The target was a Roadblock/LAMTOR2 domain-containing protein from an Acidobacteriota bacterium.

Target sequence: MNRMEKINEILGYMHSGTPDVEGCAIVSEDGLMIASAFPSQFDEGRIAGMTSTLLSLGSRTSEELGRGDLKQVFVKGEHGYVIAMSASEGTVFMVLTNEKAKLGLIFLDMKRTVAKIGETL

Starting minibinder: MSPEDRERKRRIRIRIELYENTIKKLVEAIKKIGGRDRAKVRELESDVDRALAKIRELERELAQ

Backbone model:
């Protein structure tokens, strides 16, 4: 199985195996989609750009306020969550959930997924 | 060449591979959309240009 097939399989497990996850992706720090598991109605280019912007601003905020290197960004909306964290060098892992998501489970599964991504990249 | 330098170059080549795959997907999307949405095609073409620029940057690092 080649590298991109492994990455897509890892994303598929996160998407289908974790309750209330509506999609997930690996995005470059420059806002380009590397790999995704989103339903087709989502605009992947916009997701990649927004995720990159969130991480960039979060990192600047954390550093300027003396909080250190950014670990994750968490956005809570009325209908669910957007959660992003750094993965391998120059990449970001992000997850979109509905409002029923169990955040402890999401966070645990995201950390495990980031580890698998790091083993592959 | 040192083991550390060999590993650094290996990681750079992996990053190039990722961007090459991204370009492949973007080109496929552009072909699928065609003339039906010129603004979206321009966005995707800009993304291709950005990915190509990143590859050129990584290739320069590889040559170091």

All structures and effects on binding described here were computed, and none has been tested by experiment.

## Round 1: I14→L + R15→L + T22→V

Making I14→L + R15→L + T22→V in the binder weakened predicted binding. All three sat on its first helix. L14 rested against target R3 and L121, as isoleucine had, while L15 only brushed target E89 and T91. V22 gave up threonine's hydrogen bond to the backbone of target M33 and leaned on target L32 and I34. This round alone could not assign the loss to any one replacement.

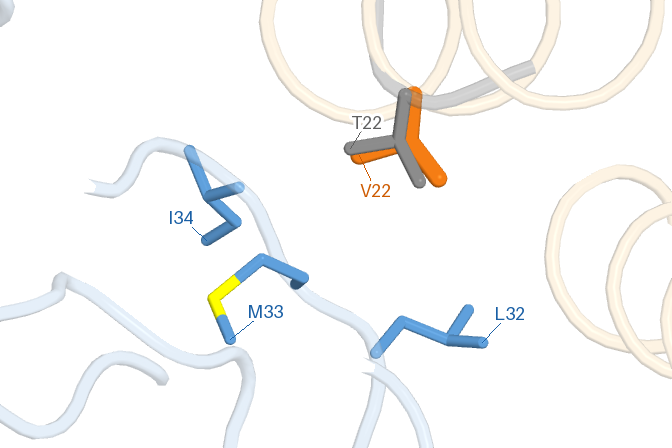
Binder T22→V near target L32, M33 and I34, with the old side chain gray, the new one orange and target residues blue. Throughout, dashed lines are the polar contacts of just the one model drawn; some don't hold up in repeat predictions, and the text doesn't count them.

## Round 2: L18→D

Against the working design, still the starting sequence, L18→D likely lost heavily on binding. On the first helix, L18 had nestled against target I34 and L121, both hydrophobic. With aspartate, the binder had no reliable placement. A short, charged side chain is costly to take out of water, and probably made a poor partner for this oily patch.

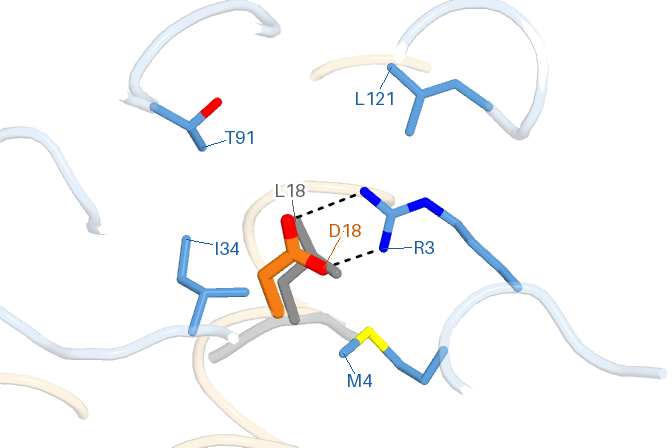
Binder L18→D with target R3, M4, I34, T91 and L121.

## Round 3: R50→A

When R50→A was introduced, what we saw was looser modelled binding. From the second helix, R50 had hydrogen-bonded to the backbone of target D30 and lain against target L32. Alanine still touched L32 but could not make the bond. Binder K54 gained some packing against D30, apparently too little to replace arginine's long, polar reach.

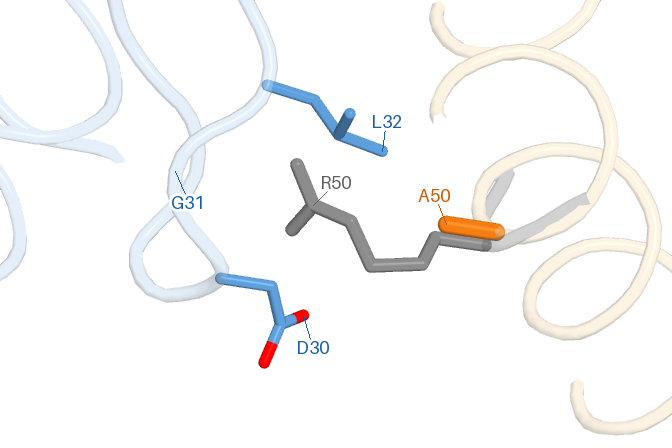
Binder R50→A beside target D30, G31 and L32.

## Round 4: Y19→Q

The Y19→Q variant was predicted to perform far worse than the working design. Y19, on the first helix, had done two jobs, packing against target S28 and L32 and hydrogen-bonding to target D30. The glutamine variant yielded no trustworthy complex. Glutamine can also donate hydrogen bonds, so the site probably needed tyrosine's shape and reach as well.

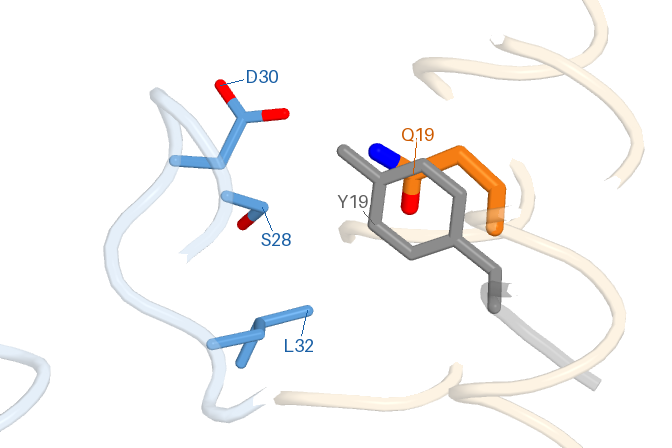
Binder Y19→Q with target S28, D30 and L32.

## Round 5: E17→Q + N21→F + K54→Y

For E17→Q + N21→F + K54→Y, the computed verdict was strongly destabilizing for binding. On the first helix, Q17 reduced a salt bridge with target R3 to a hydrogen bond, and F21 touched target M4 as asparagine had. On the second, Y54 exchanged a salt bridge with target D30 for packing against D30 and L32. Binder I14 also lost contact with R3. Giving up two charge pairs plausibly hurt, though no replacement was isolated.

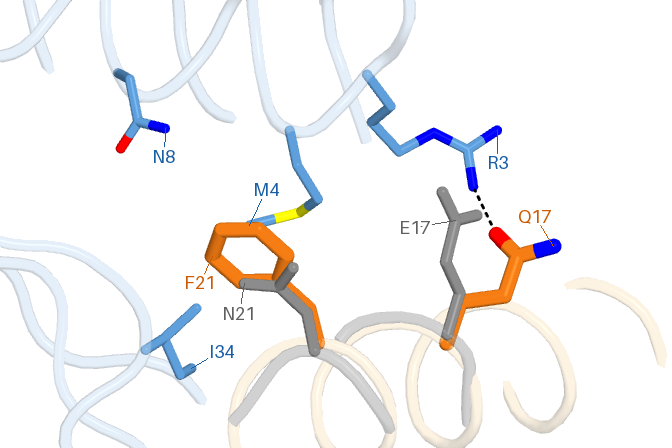
Binder N21→F and E17→Q with target R3, M4, N8 and I34.

## Round 6: K40→V

K40→V in the binder weakened predicted binding. The lysine, on the second helix, had formed a salt bridge with target D43. Valine, short and uncharged, made no lasting contact with the target. Binder E43 also lay near that aspartate, so the lysine may have been easing a repulsion between the two acids.

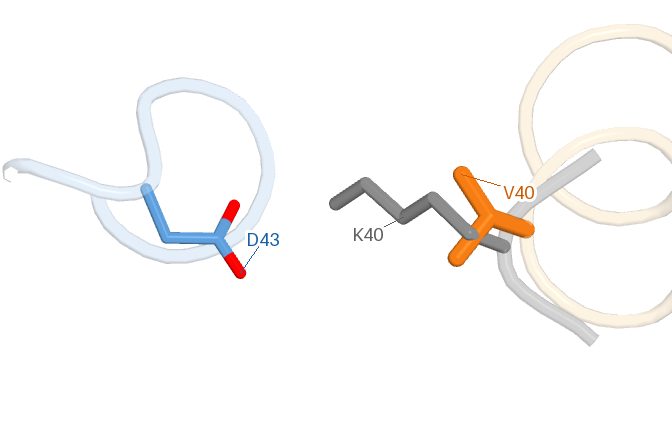
Binder K40→V and target D43.

## Round 7: L18→F + N21→Q + D47→I

Against the working design, L18→F + N21→Q + D47→I likely lost by a wide margin. Binder L18 had met target I34 and L121, N21 had met target M4, and D47, on the second helix, had met target L32. The variant could not be placed with confidence. All three new side chains were larger, so crowding was possible, but its source could not be identified.

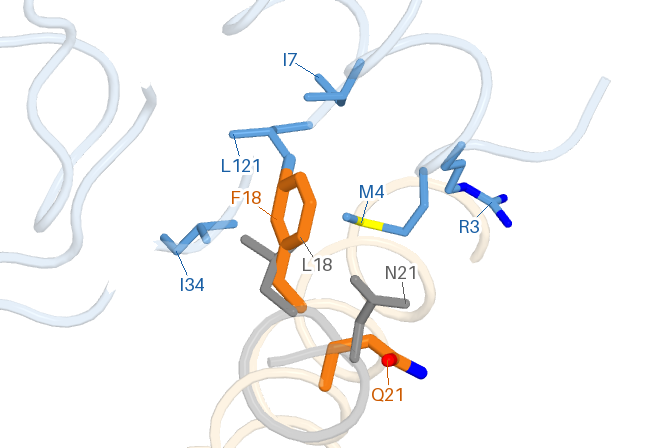
Binder L18→F and N21→Q with target R3, M4, I7, I34 and L121.

## Round 8: Y19→W

With Y19→W, we saw much looser modelled binding, and no dependable bound arrangement. Tryptophan kept an aromatic surface but was bulkier and lacked the hydroxyl. Together with the glutamine result, this suggested that target S28, D30 and L32 suited tyrosine's particular geometry, a single ring with a hydrogen-bond donor at its tip.

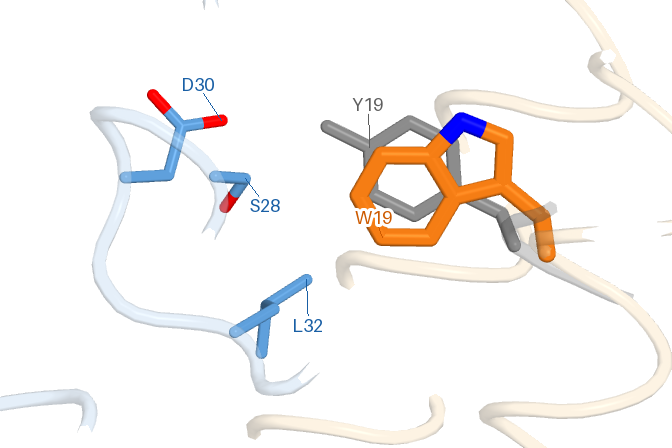
Binder Y19→W with target S28, D30 and L32.

## Round 9: Y19→N + A51→D + K54→E

The Y19→N + A51→D + K54→E variant fared far worse than the working design in prediction. It found no convincing position on the target. N19 removed the tyrosine ring, D51 put a charge where alanine had grazed target L32, and E54 reversed the charge that had paired with target D30. Any of these could have hurt, and their shares were unknown.

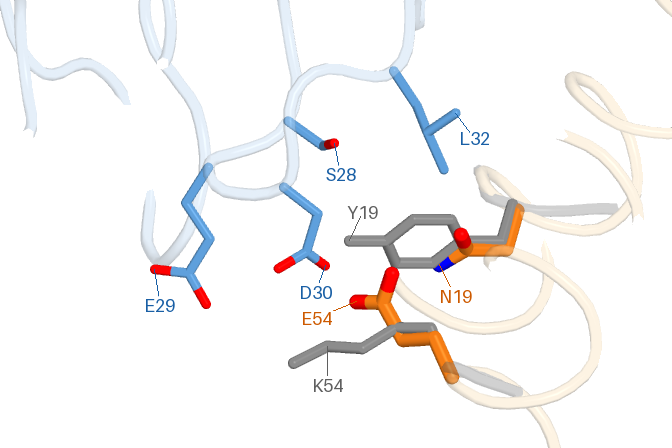
Binder Y19→N and K54→E, laid onto the earlier design's pose, with target S28, E29, D30 and L32.

## Round 10: K40→R

The computed verdict on K40→R was destabilizing for binding. Arginine kept the salt bridge with target D43, so the contacts did not explain the loss. Lysine had now outperformed both valine and arginine here, which suggested that positive charge alone was not enough.

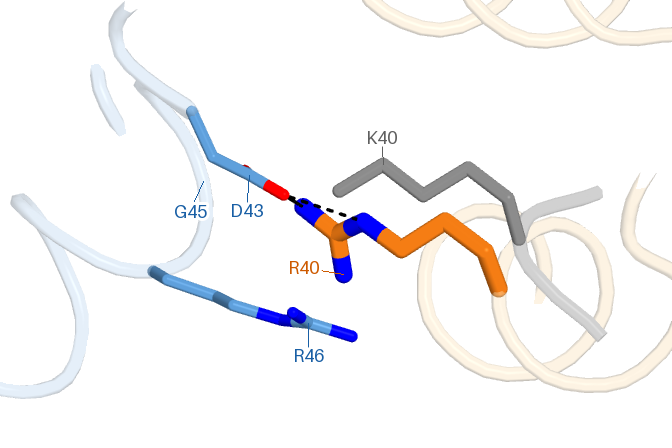
Binder K40→R with target D43, G45 and R46.

## Round 11: T22→V

T22→V alone strengthened predicted binding. As in round 1, the hydrogen bond to the backbone of target M33 gave way to packing against target L32 and I34. Valine is nearly threonine's shape, with a methyl in place of the hydroxyl, and these nonpolar neighbours apparently favored the methyl. The loss in round 1 therefore probably involved I14→L, R15→L or both. T22→V was carried forward in the new working design.

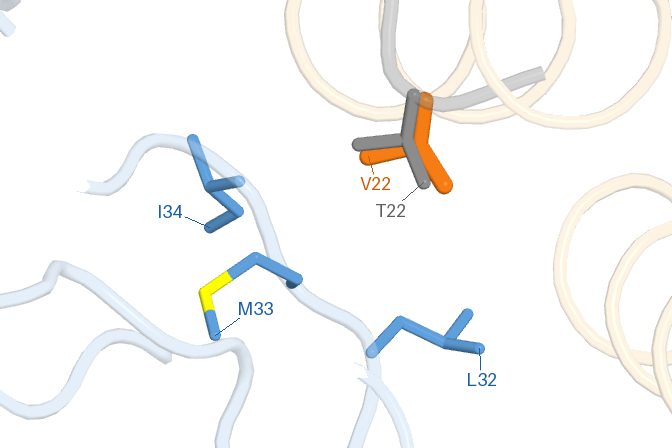
Binder T22→V with target L32, M33 and I34.

## Round 12: L18→D + V48→I + K54→R

Against this working design, L18→D + V48→I + K54→R likely lost on binding. D18 left target I34 and L121 for a salt bridge with target R3. Meanwhile, binder E17 lost its own bridge to R3, and binder N21 lost target M4. Position 48, on the second helix, had no stable target contact before or after. K54 by now only skimmed target D30, and R54 skimmed E29 and D30. The new charge pair seemed to displace an existing one, at a cost in packing.

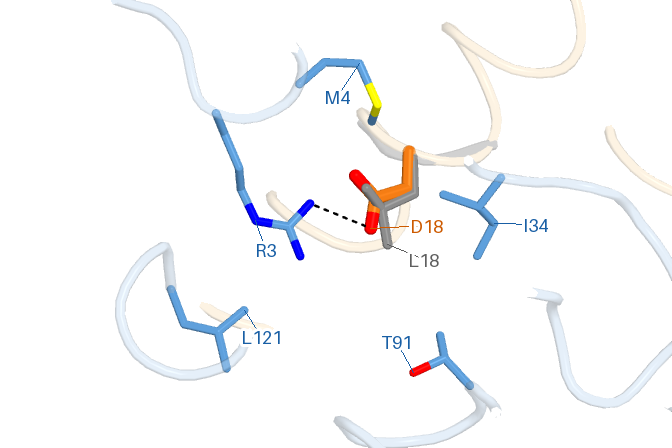
Binder L18→D with target R3, M4, I34, T91 and L121.

## Round 13: D47→H + R50→K + K54→R

Introducing D47→H + R50→K + K54→R along the second helix gave looser modelled binding. H47 still lay against target L32. K50 kept both the L32 contact and the hydrogen bond to the backbone of target D30, and added packing against D30, while R54 formed a salt bridge with it. The contacts looked no poorer and left the decline unexplained.

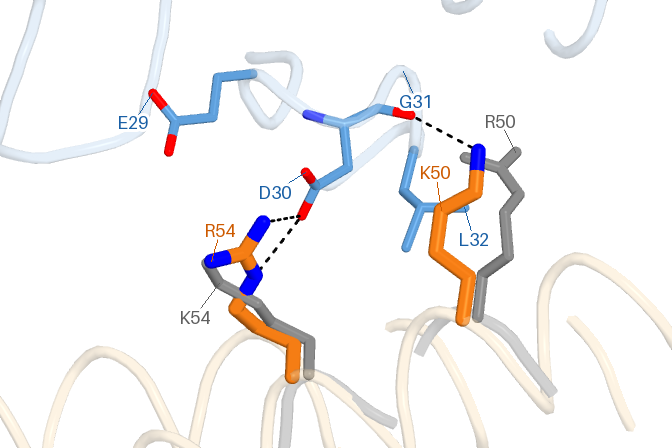
Binder R50→K and K54→R with target E29, D30, G31 and L32.

## Round 14: D47→N

The D47→N variant was predicted to perform on par with the working design, and was not adopted. Asparagine rested against target L32 just as aspartate had. The two are similar in size, so the negative charge seemed to matter little to this contact.

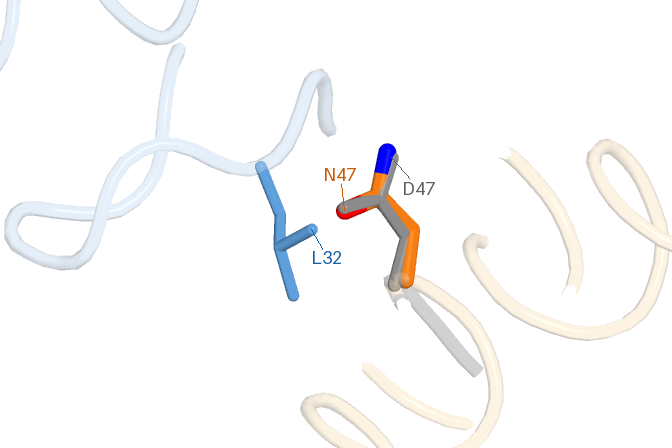
Binder D47→N beside target L32.

## Round 15: K54→R

For K54→R, the computed verdict was neutral for binding. A glancing contact with target D30 became a salt bridge with target E29, perhaps too exposed to water to add much. Lysine stayed. The tie also suggested that the other replacements in rounds 12 and 13 were the likelier causes of those losses.

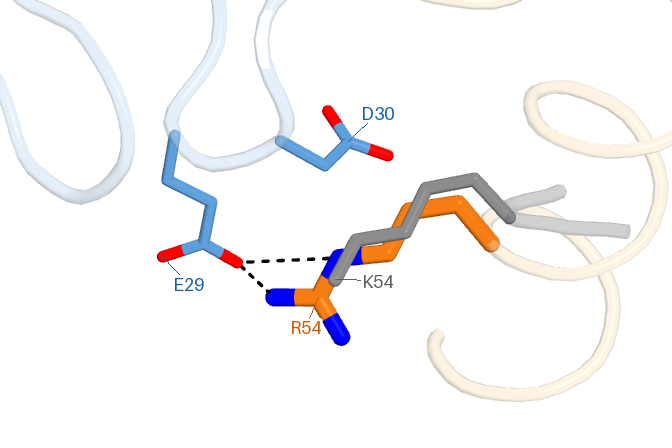
Binder K54→R with target E29 and D30.

## Round 16: V27→T + A29→K + D47→N

V27→T + A29→K + D47→N in the binder strengthened predicted binding. Positions 27 and 29, on the first helix, made no sustained target contact before or after, and N47 kept the contact with target L32. Since D47→N alone had tied, the gain seemed to need at least one of the other two, but the contacts did not reveal why. All three were carried into the working design.

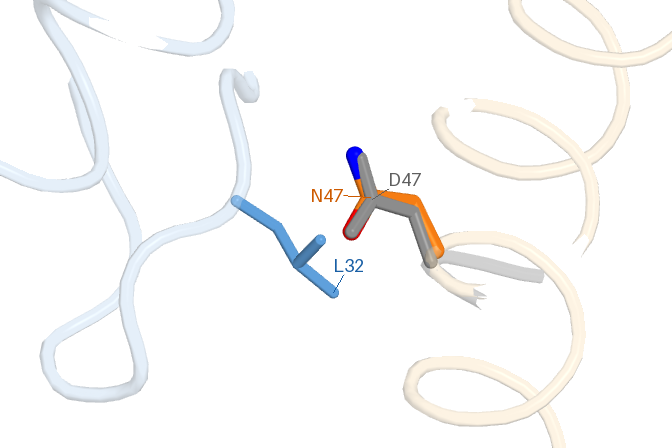
Binder D47→N beside target L32.

## Round 17: L18→D

Against the updated working design, L18→D likely lost on binding. Aspartate formed a salt bridge with target R3 and still touched target I34, but no longer packed against L121. Two other salt bridges disappeared, binder E17 with target R3 and binder R15 with target E89. Once more, a new charge pair apparently could not repay the loss of leucine's fit.

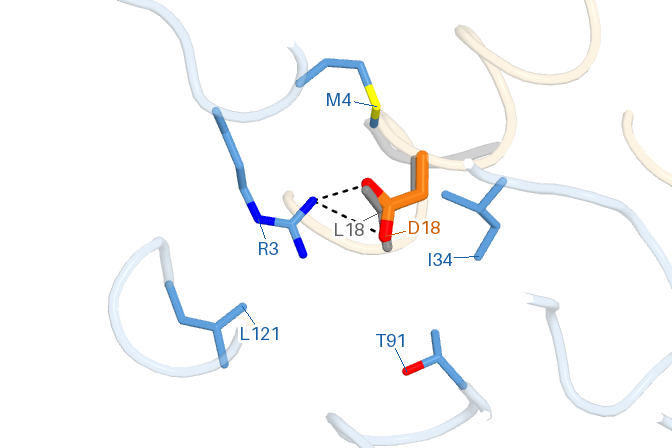
Binder L18→D with target R3, M4, I34, T91 and L121.

## Round 18: V22→A

With V22→A, we saw much looser modelled binding. Valine had been packed against target I34, whereas alanine scarcely reached target M33. Being nonpolar was evidently insufficient, and the position probably needed a branched side chain's volume as well.

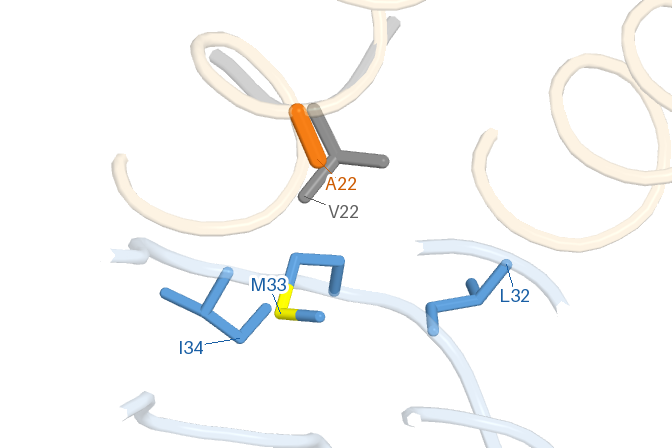
Binder V22→A with target L32, M33 and I34.

## The resulting design

The best design overall came from round 16 and carried T22→V + V27→T + A29→K + D47→N. It was predicted to bind better than the start, with a confidently modelled interface.

Final sequence: MSPEDRERKRRIRIRIELYENVIKKLTEKIKKIGGRDRAKVRELESNVDRALAKIRELERELAQ

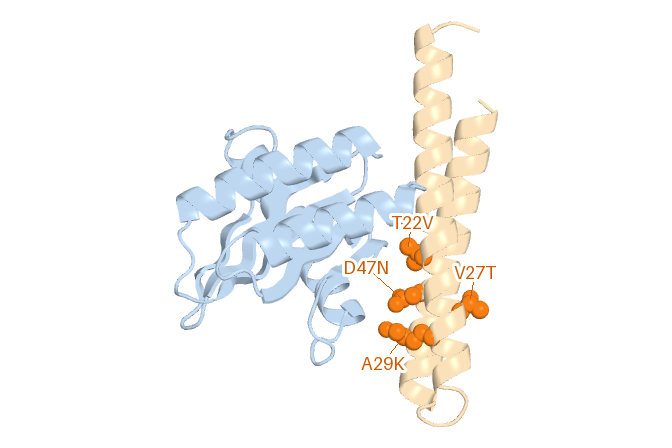
The whole final complex, with the target pale blue, the binder pale orange and side chains that differ from the start as orange spheres.

For this target, the predictions favored a closely fitted core on the binder's first helix: leucine at 18 against target I34 and L121, tyrosine at 19 against target S28, D30 and L32, and valine at 22 against I34. Binder I14 and N21 flanked it, touching target R3 and L121, and target M4, respectively.

On the second helix, they favored lysine at 40 for target D43 and arginine at 50 for the backbone of target D30. Position 47 accepted aspartate or asparagine, and 54 lysine or arginine. The final model also paired binder E17 with target R3, binder R11 and R15 with target E89, and binder K25 with the backbone of target I34, though none of these was tested alone.

The predictions disfavored aspartate at 18, glutamine or tryptophan at 19, alanine at 22 or 50, and valine or arginine at 40. They rewarded preserving the fit of the core, and a new salt bridge was not enough by itself to improve a design.